The target is a collagen-like protein from Aquimarina.

Target sequence: MKKIFTLLCITTFMLTSCSNDDDTDFDTIGQSFEVDNVDFIGPEFAVNIPFPAGVEVFDADVVLVYRLEEVVNGNDVWEPLPTPLIILDSGGELTYRFNFTLNDVDILLDTPDIGLVGTNFTDNQVFRIVIVPSRFAQDSKIDFSDINAVQSALKLDF

Starting minibinder sequence: MSERERERERRIEEAKKYRKRIKEIAEKYGLEFIGLYLMFWGEDELDSPVKILFKEEKGGELRRNRFIAPISLLPELPEEFEEYLKRR

Computed backbone of the complex, before any changes:
Amino acid sequence: MKKIFTLLCITTFMLTSCSNDDDTDFDTIGQSFEVDNVDFIGPEFAVNIPFPAGVEVFDADVVLVYRLEEVVNGNDVWEPLPTPLIILDSGGELTYRFNFTLNDVDILLDTPDIGLVGTNFTDNQVFRIVIVPSRFAQDSKIDFSDINAVQSALKLDF
Amino acid sequence: MSERERERERRIEEAKKYRKRIKEIAEKYGLEFIGLYLMFWGEDELDSPVKILFKEEKGGELRRNRFIAPISLLPELPEEFEEYLKRR
Repeated sequence: MKKIFTLLCITTFMLTSCSNDDDTDFDTIGQSFEVDNVDFIGPEFAVNIPFPAGVEVFDADVVLVYRLEEVVNGNDVWEPLPTPLIILDSGGELTYRFNFTLNDVDILLDTPDIGLVGTNFTDNQVFRIVIVPSRFAQDSKIDFSDINAVQSALKLDF
Repeated sequence: MSERERERERRIEEAKKYRKRIKEIAEKYGLEFIGLYLMFWGEDELDSPVKILFKEEKGGELRRNRFIAPISLLPELPEEFEEYLKRR
């Protein structure tokens, strides 16, 4: 019996870049990611979050952002942005807002007095970001304020 | 300052006025007050929602719950909230 060692061929396949058709079609399915340990630091009190590798946003897509408000009995409570105007226990006013481009999301604190916003709101925040294809974004039956409804409609796995 | 902006500021200041009493009512009923939320994103709509968010223990589990009223009822909101808590 003859033992044949297969030569290791290093093919520099550059390939192919491929026509990339598969990638494009796959990107019409919703995409999501989570960002932990977010700190809002002066003077801007805003955070820039680039889309991670493998996430692609197209011109007609819509971006949704949710803030982890609380964990109750091991269940995460997600609040959609923009939040309502929050009257804090200090008497301060706070809204979380966001905007996005094809490349990133900015999340901002909107308040007339940052000194009244406690570290529970500026430190160690958690956000989930969802990219919604344009055809799903036009569906008025999806309750985008409810992350569970969005998860079900887009078949996301958080 | 526009008329809409002045009206919004009045509503915010009014909400701050009642916040402490709403918190005291929640605590009287063994609830943890989370916040008072105003839902008038640049719109000056009649009866825009005001939400009282609170946490309660029920059946050995913590639960979040809410009481919602139109902003036009803001002066009566503490009493309406207390009546709601009594009826539960």

All structures and changes in binding here are predictions, not measurements.

## Variant 1

Q: Is the binder variant L36R/F40R predicted to be affinity-enhancing, affinity-reducing or neutral?

A: Affinity-reducing. Arginines replace hydrophobic residues in the binder's first strand and a loop. Neither design docks convincingly, so contacts cannot explain why. The start remains the best design so far.

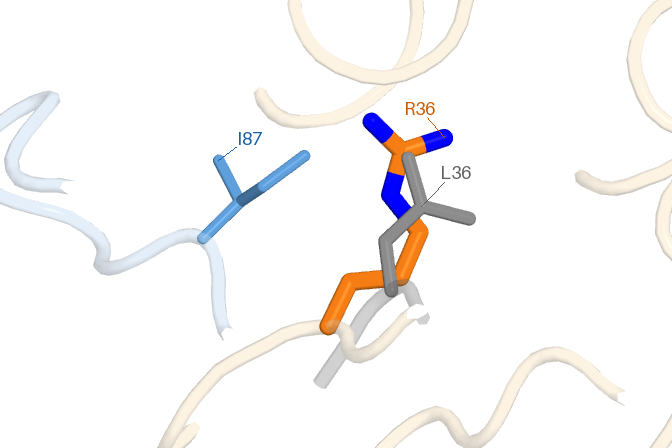
L36R near target I87, with the old side chain gray, the new one orange and the target blue. Here and below, any dashes link polar atoms that lie close in one sampled model; only those that persist from model to model count as bonds in the text.

## Variant 2

Q: Where does R19K/L62E stand in predicted binding against the best design so far?

A: Behind it. The binder's first helix keeps a positive charge and its third strand gains a negative one, but no reliable interface emerges.

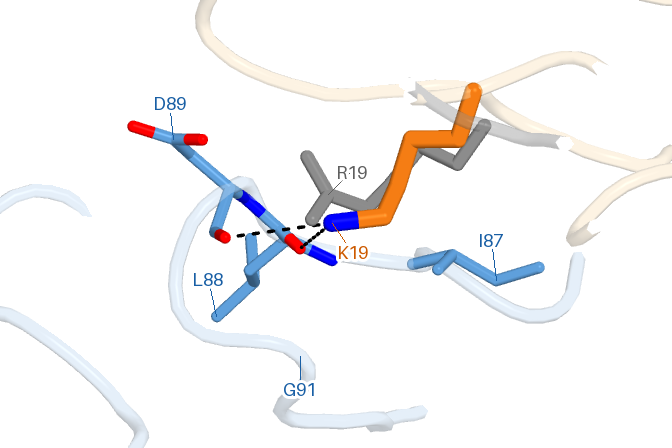
R19K with target I87, L88, D89 and G91.

## Variant 3

Q: Is K16Y/L62M predicted to strengthen or weaken binding?

A: To weaken it. An aromatic ring replaces a charge on the binder's first helix, and flexible methionine enters its third strand. Placement on the target stays uncertain.

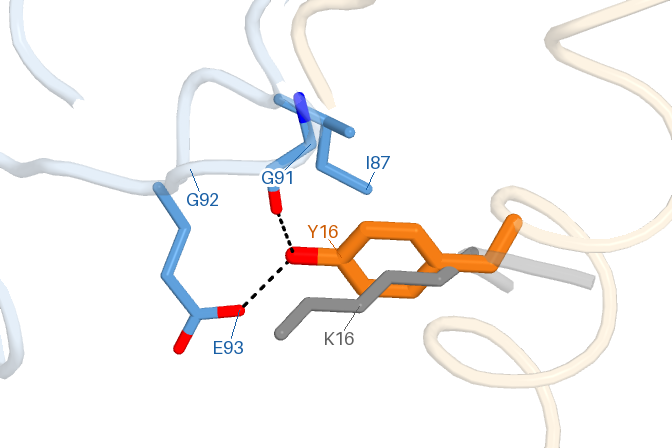
K16Y with target I87, G91, G92 and E93.

## Variant 4

Q: How does computed binding shift, if at all, with E13P/R19E?

A: Downward. Both mutations lie in the binder's first helix. Proline may disrupt it, but that effect cannot be separated from the charge reversal.

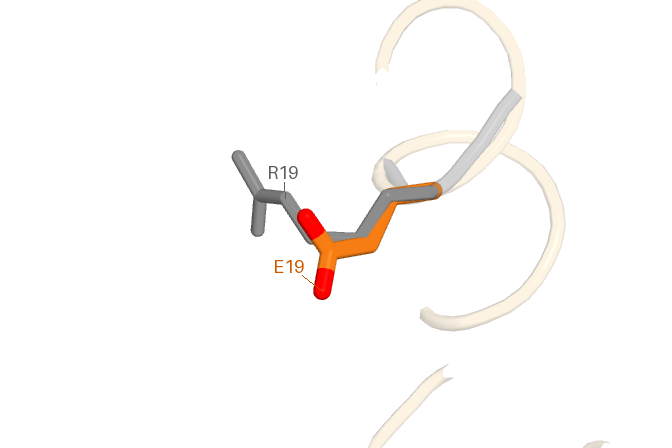
R19E, with no target residue close enough to draw.

## Variant 5

Q: Would you expect L38V/E61R to change the stability of the complex?

A: Yes, it is likely destabilised. A side chain shrinks on the binder's first strand and a charge reverses on its third, with no dependable contacts to interpret.

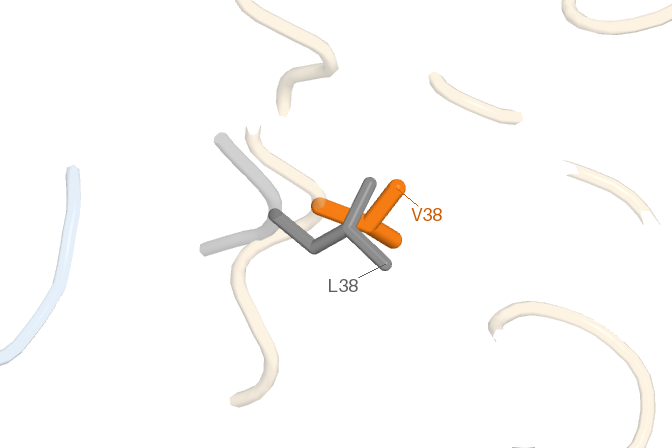
L38V, with no target residue within drawing range.

## Variant 6

Q: How would you classify the predicted effect of I12V/L36A on affinity?

A: Affinity-reducing. Both mutations trim hydrophobic side chains, in the binder's first helix and first strand. Packing may suffer, though the docking is too uncertain to tell.

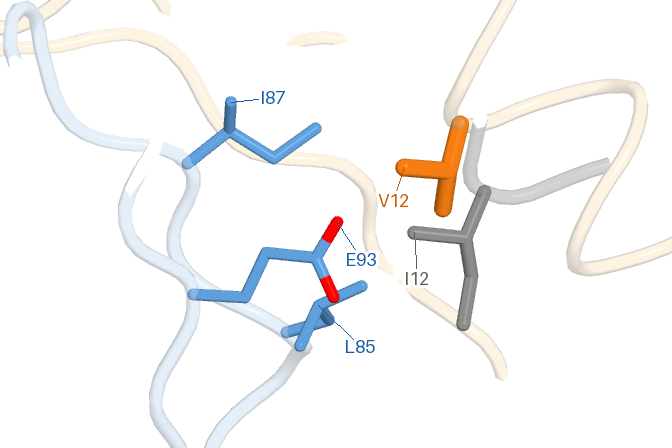
I12V with target L85, I87 and E93.

## Variant 7

Q: Where does F40I/L62Y stand in modelled binding against the best design so far?

A: About level. The binder loses an aromatic ring from a loop and gains one on its third strand, without settling onto the target.

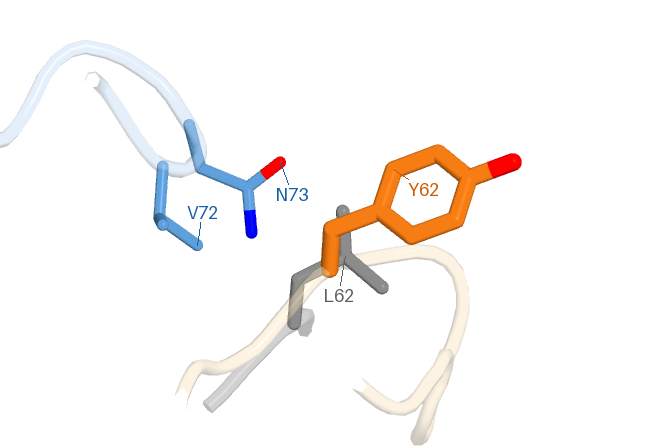
L62Y with target V72 and N73.

## Variant 8

Q: Is R63K/R64Q predicted to strengthen or weaken binding?

A: Neither; it stays about the same. Replacing these arginines removes one positive charge from the binder's third strand and leaves the interface unresolved. The starting sequence is still the best design so far.

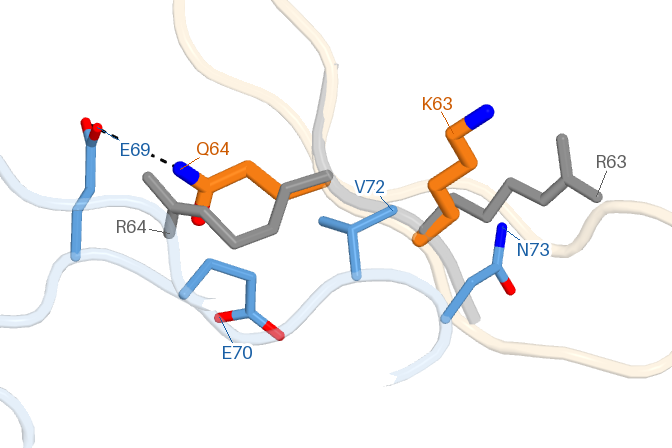
R63K and R64Q with target E69, E70, V72 and N73.

## Variant 9

Q: How does computed binding shift, if at all, with I34L/R64Y?

A: Upward, and the binder now takes up a credible position. Its L34, on the first strand, rests against target N120 and F121, while its Y64, on the third, lies against target E70.

Leucine branches farther from the backbone than isoleucine and may fit better beside the target's phenyl ring, while tyrosine offers a broad packing face. Neither mutation is tested alone, and both carry forward.

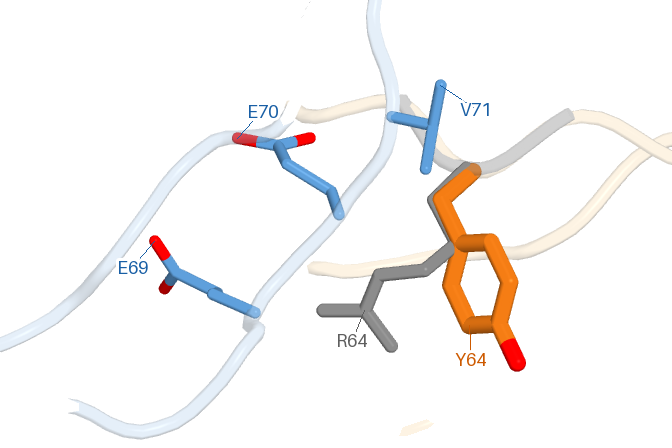
R64Y with target E69, E70 and V71.

## Variant 10

Q: Would you expect Y37M/N65Y to change the stability of the complex?

A: Yes, it is predicted to be greatly stabilised. On the binder's first strand, M37 gives up tyrosine's hydrogen bond to target R67 but keeps the packing against target E79, P84 and I86. On the third strand, Y65 grazes target E70, where asparagine has no lasting contact, and binder R66 now meets E70 too.

Flexible methionine may suit this partly hydrophobic patch, but these modest contact changes do not fully explain so large a gain. Both mutations are kept.

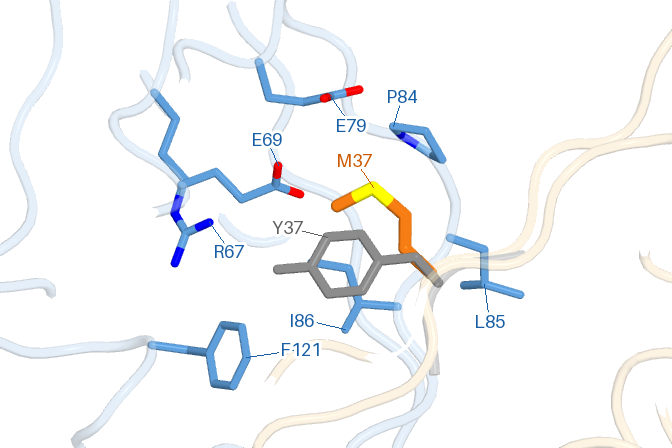
Y37M with target residues including R67, E79, P84 and I86.

## Variant 11

Q: Is L36V/Y65R predicted to be affinity-enhancing, affinity-reducing or neutral?

A: Affinity-enhancing. Binder R65 turns a glancing contact with target E70 into a salt bridge. Binder V36 retains the first strand's backbone hydrogen bond to target I87, and valine generally suits strands. Elsewhere, binder Y64 gains a backbone hydrogen bond with target V71, while binder A15 and R66 gain packing against target I87 and E69, respectively.

Charge pairing is a plausible cause, though valine may contribute. Both mutations join the best design so far.

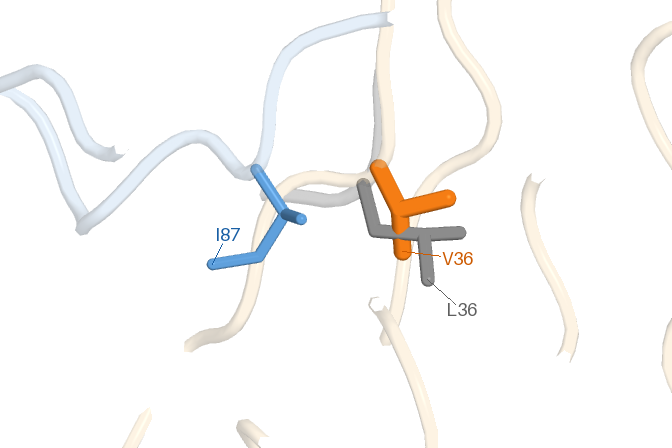
L36V beside target I87.

## Variant 12

Q: Where does R19A/D44S stand in predicted binding against the best design so far?

A: About level, so neither mutation is kept. On the binder's first helix, alanine loses arginine's hydrogen bonds to the backbone of target D89 and S90 and simply rests against D89. Binder L34 also loses its backbone bond to D89. New packing of binder K16 against target I87 and G91 may compensate. Binder loop position 44 makes no lasting target contact either way.

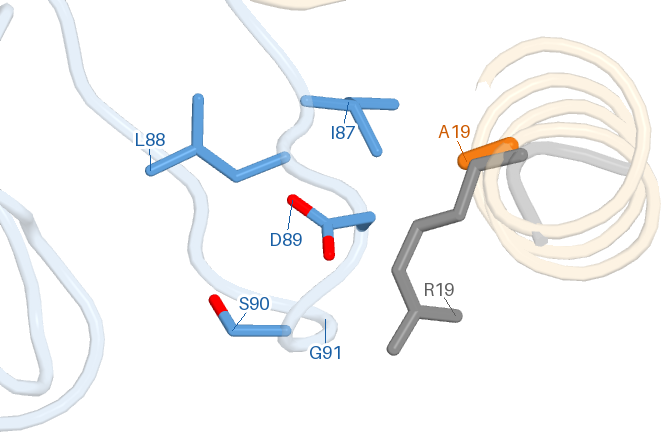
R19A with target I87, L88, D89, S90 and G91.

## Variant 13

Q: Is L34A/G35V predicted to strengthen or weaken binding?

A: To weaken it greatly. On the binder's first strand, A34 loses leucine's packing against target N120 and F121 and its backbone bond to target D89. Binder K23 loses its salt bridge to D89, and binder A15 leaves target I87.

Binder V35 meets target I86 and L88, and binder F33 takes over at N120 and F121, but these contacts apparently cannot compensate. Losing leucine, crowding the glycine site or both may be responsible. The pair is dropped.

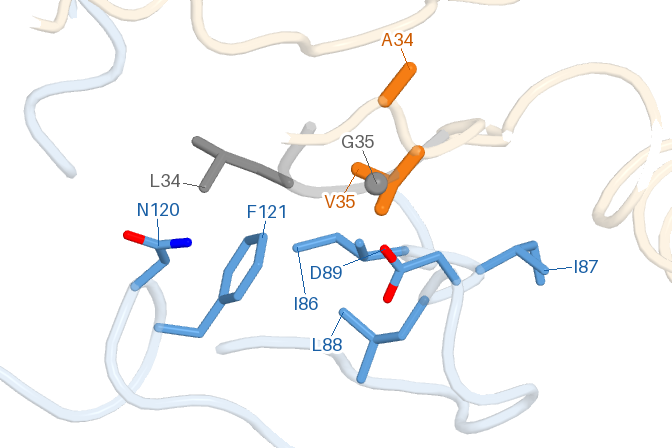
L34A and G35V with target I86 through D89, N120 and F121.

## Variant 14

Q: How does computed binding shift, if at all, with I25V/M39K?

A: It hardly shifts, and neither mutation is kept. Binder helix position 25 has no steady target contact. On the first strand, K39 lies against target P84 as methionine does, probably using its hydrocarbon stem.

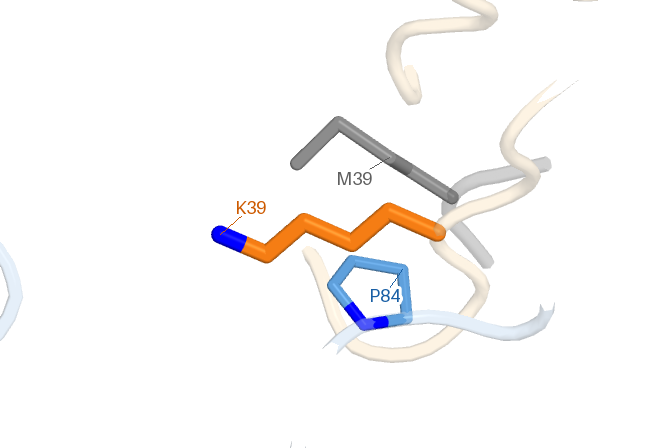
M39K beside target P84.

## Variant 15

Q: Would you expect I12H/K51S to change the stability of the complex?

A: Yes, it is predicted to be severely destabilised, and the binder no longer docks reliably. Before mutation, I12 on its first helix packs against target L85, and K51 on its second strand forms salt bridges with target E69 and E79. Histidine is more polar than isoleucine, and serine is short and uncharged, so either could be costly. Both are discarded.

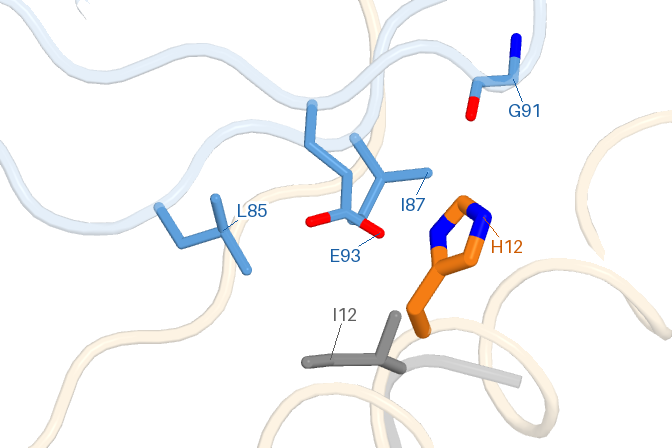
I12H overlaid on the earlier design's pose, with target L85, I87, G91 and E93.

## Variant 16

Q: How would you classify the predicted effect of M39L/R63Q on affinity?

A: Roughly neutral, so neither mutation is kept. Binder L39 preserves packing against target P84, and binder Q63, like arginine, only brushes target V71 and N73. Both strand positions appear tolerant.

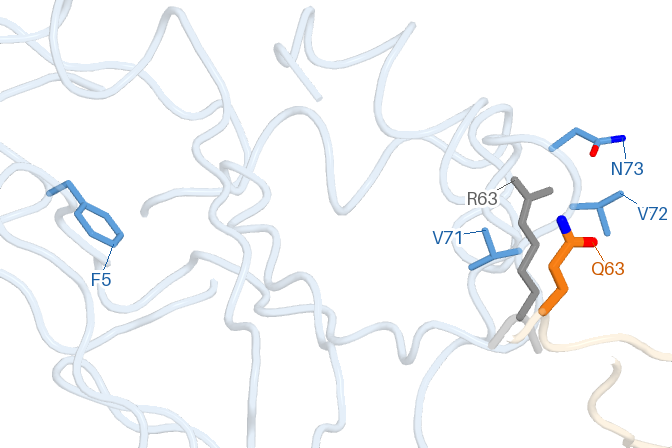
R63Q with target F5, V71, V72 and N73.

## Variant 17

Q: Where does I12Q/K16R stand in predicted binding against the best design so far?

A: Behind it. On the binder's first helix, Q12 still meets target L85. Binder R16 keeps the salt bridge to target E93, adding packing against target I87 and a hydrogen bond to the target backbone at G91. Binder Y64 gains a hydrogen bond to target N120, while binder A15 loses contact with I87.

Placing polar glutamine against leucine may outweigh the added contacts, although the mutations are not tested separately. Neither is kept.

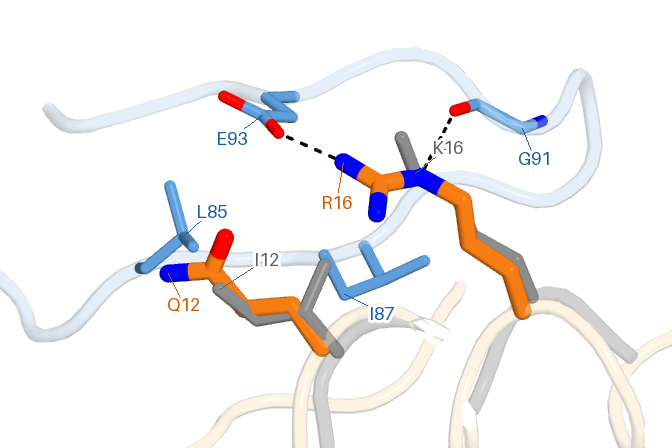
I12Q and K16R with target L85, I87, G91 and E93.

## What the target wants

The best design overall is variant 11, which carries I34L, L36V, Y37M, R64Y and N65R and is predicted to bind far better than the start.

Final sequence: MSERERERERRIEEAKKYRKRIKEIAEKYGLEFLGVMLMFWGEDELDSPVKILFKEEKGGELRYRRFIAPISLLPELPEEFEEYLKRR

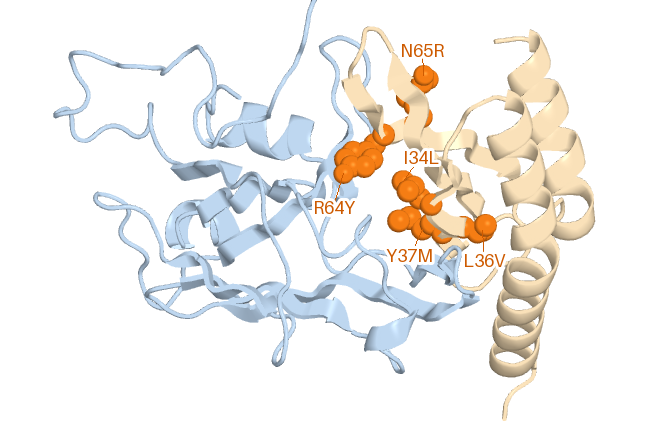
The final complex, with the target pale blue, the binder pale orange and the mutated side chains as orange spheres.

The predictions favor a binder strand whose backbone at positions 34, 36 and 38 pairs with target D89, I87 and L85. Its side chains are largely hydrophobic: leucine at 34 against target N120 and F121, valine at 36, and methionine at 37 against target P84 and I86. The binder's first helix adds hydrophobic I12 against target L85.

They also favor positive charges facing the target's acids: binder K51, R65 and R66 around target E69, E70 and E79, and binder K16 and K23 opposite target E93 and D89. Binder Y64 adds a backbone bond to target V71, while binder positions 19, 39 and 63 appear more forgiving.

The changes to avoid, each judged as a pair, are shrinking binder L34 while enlarging G35, and making binder I12 polar alongside K16R or, especially, K51S.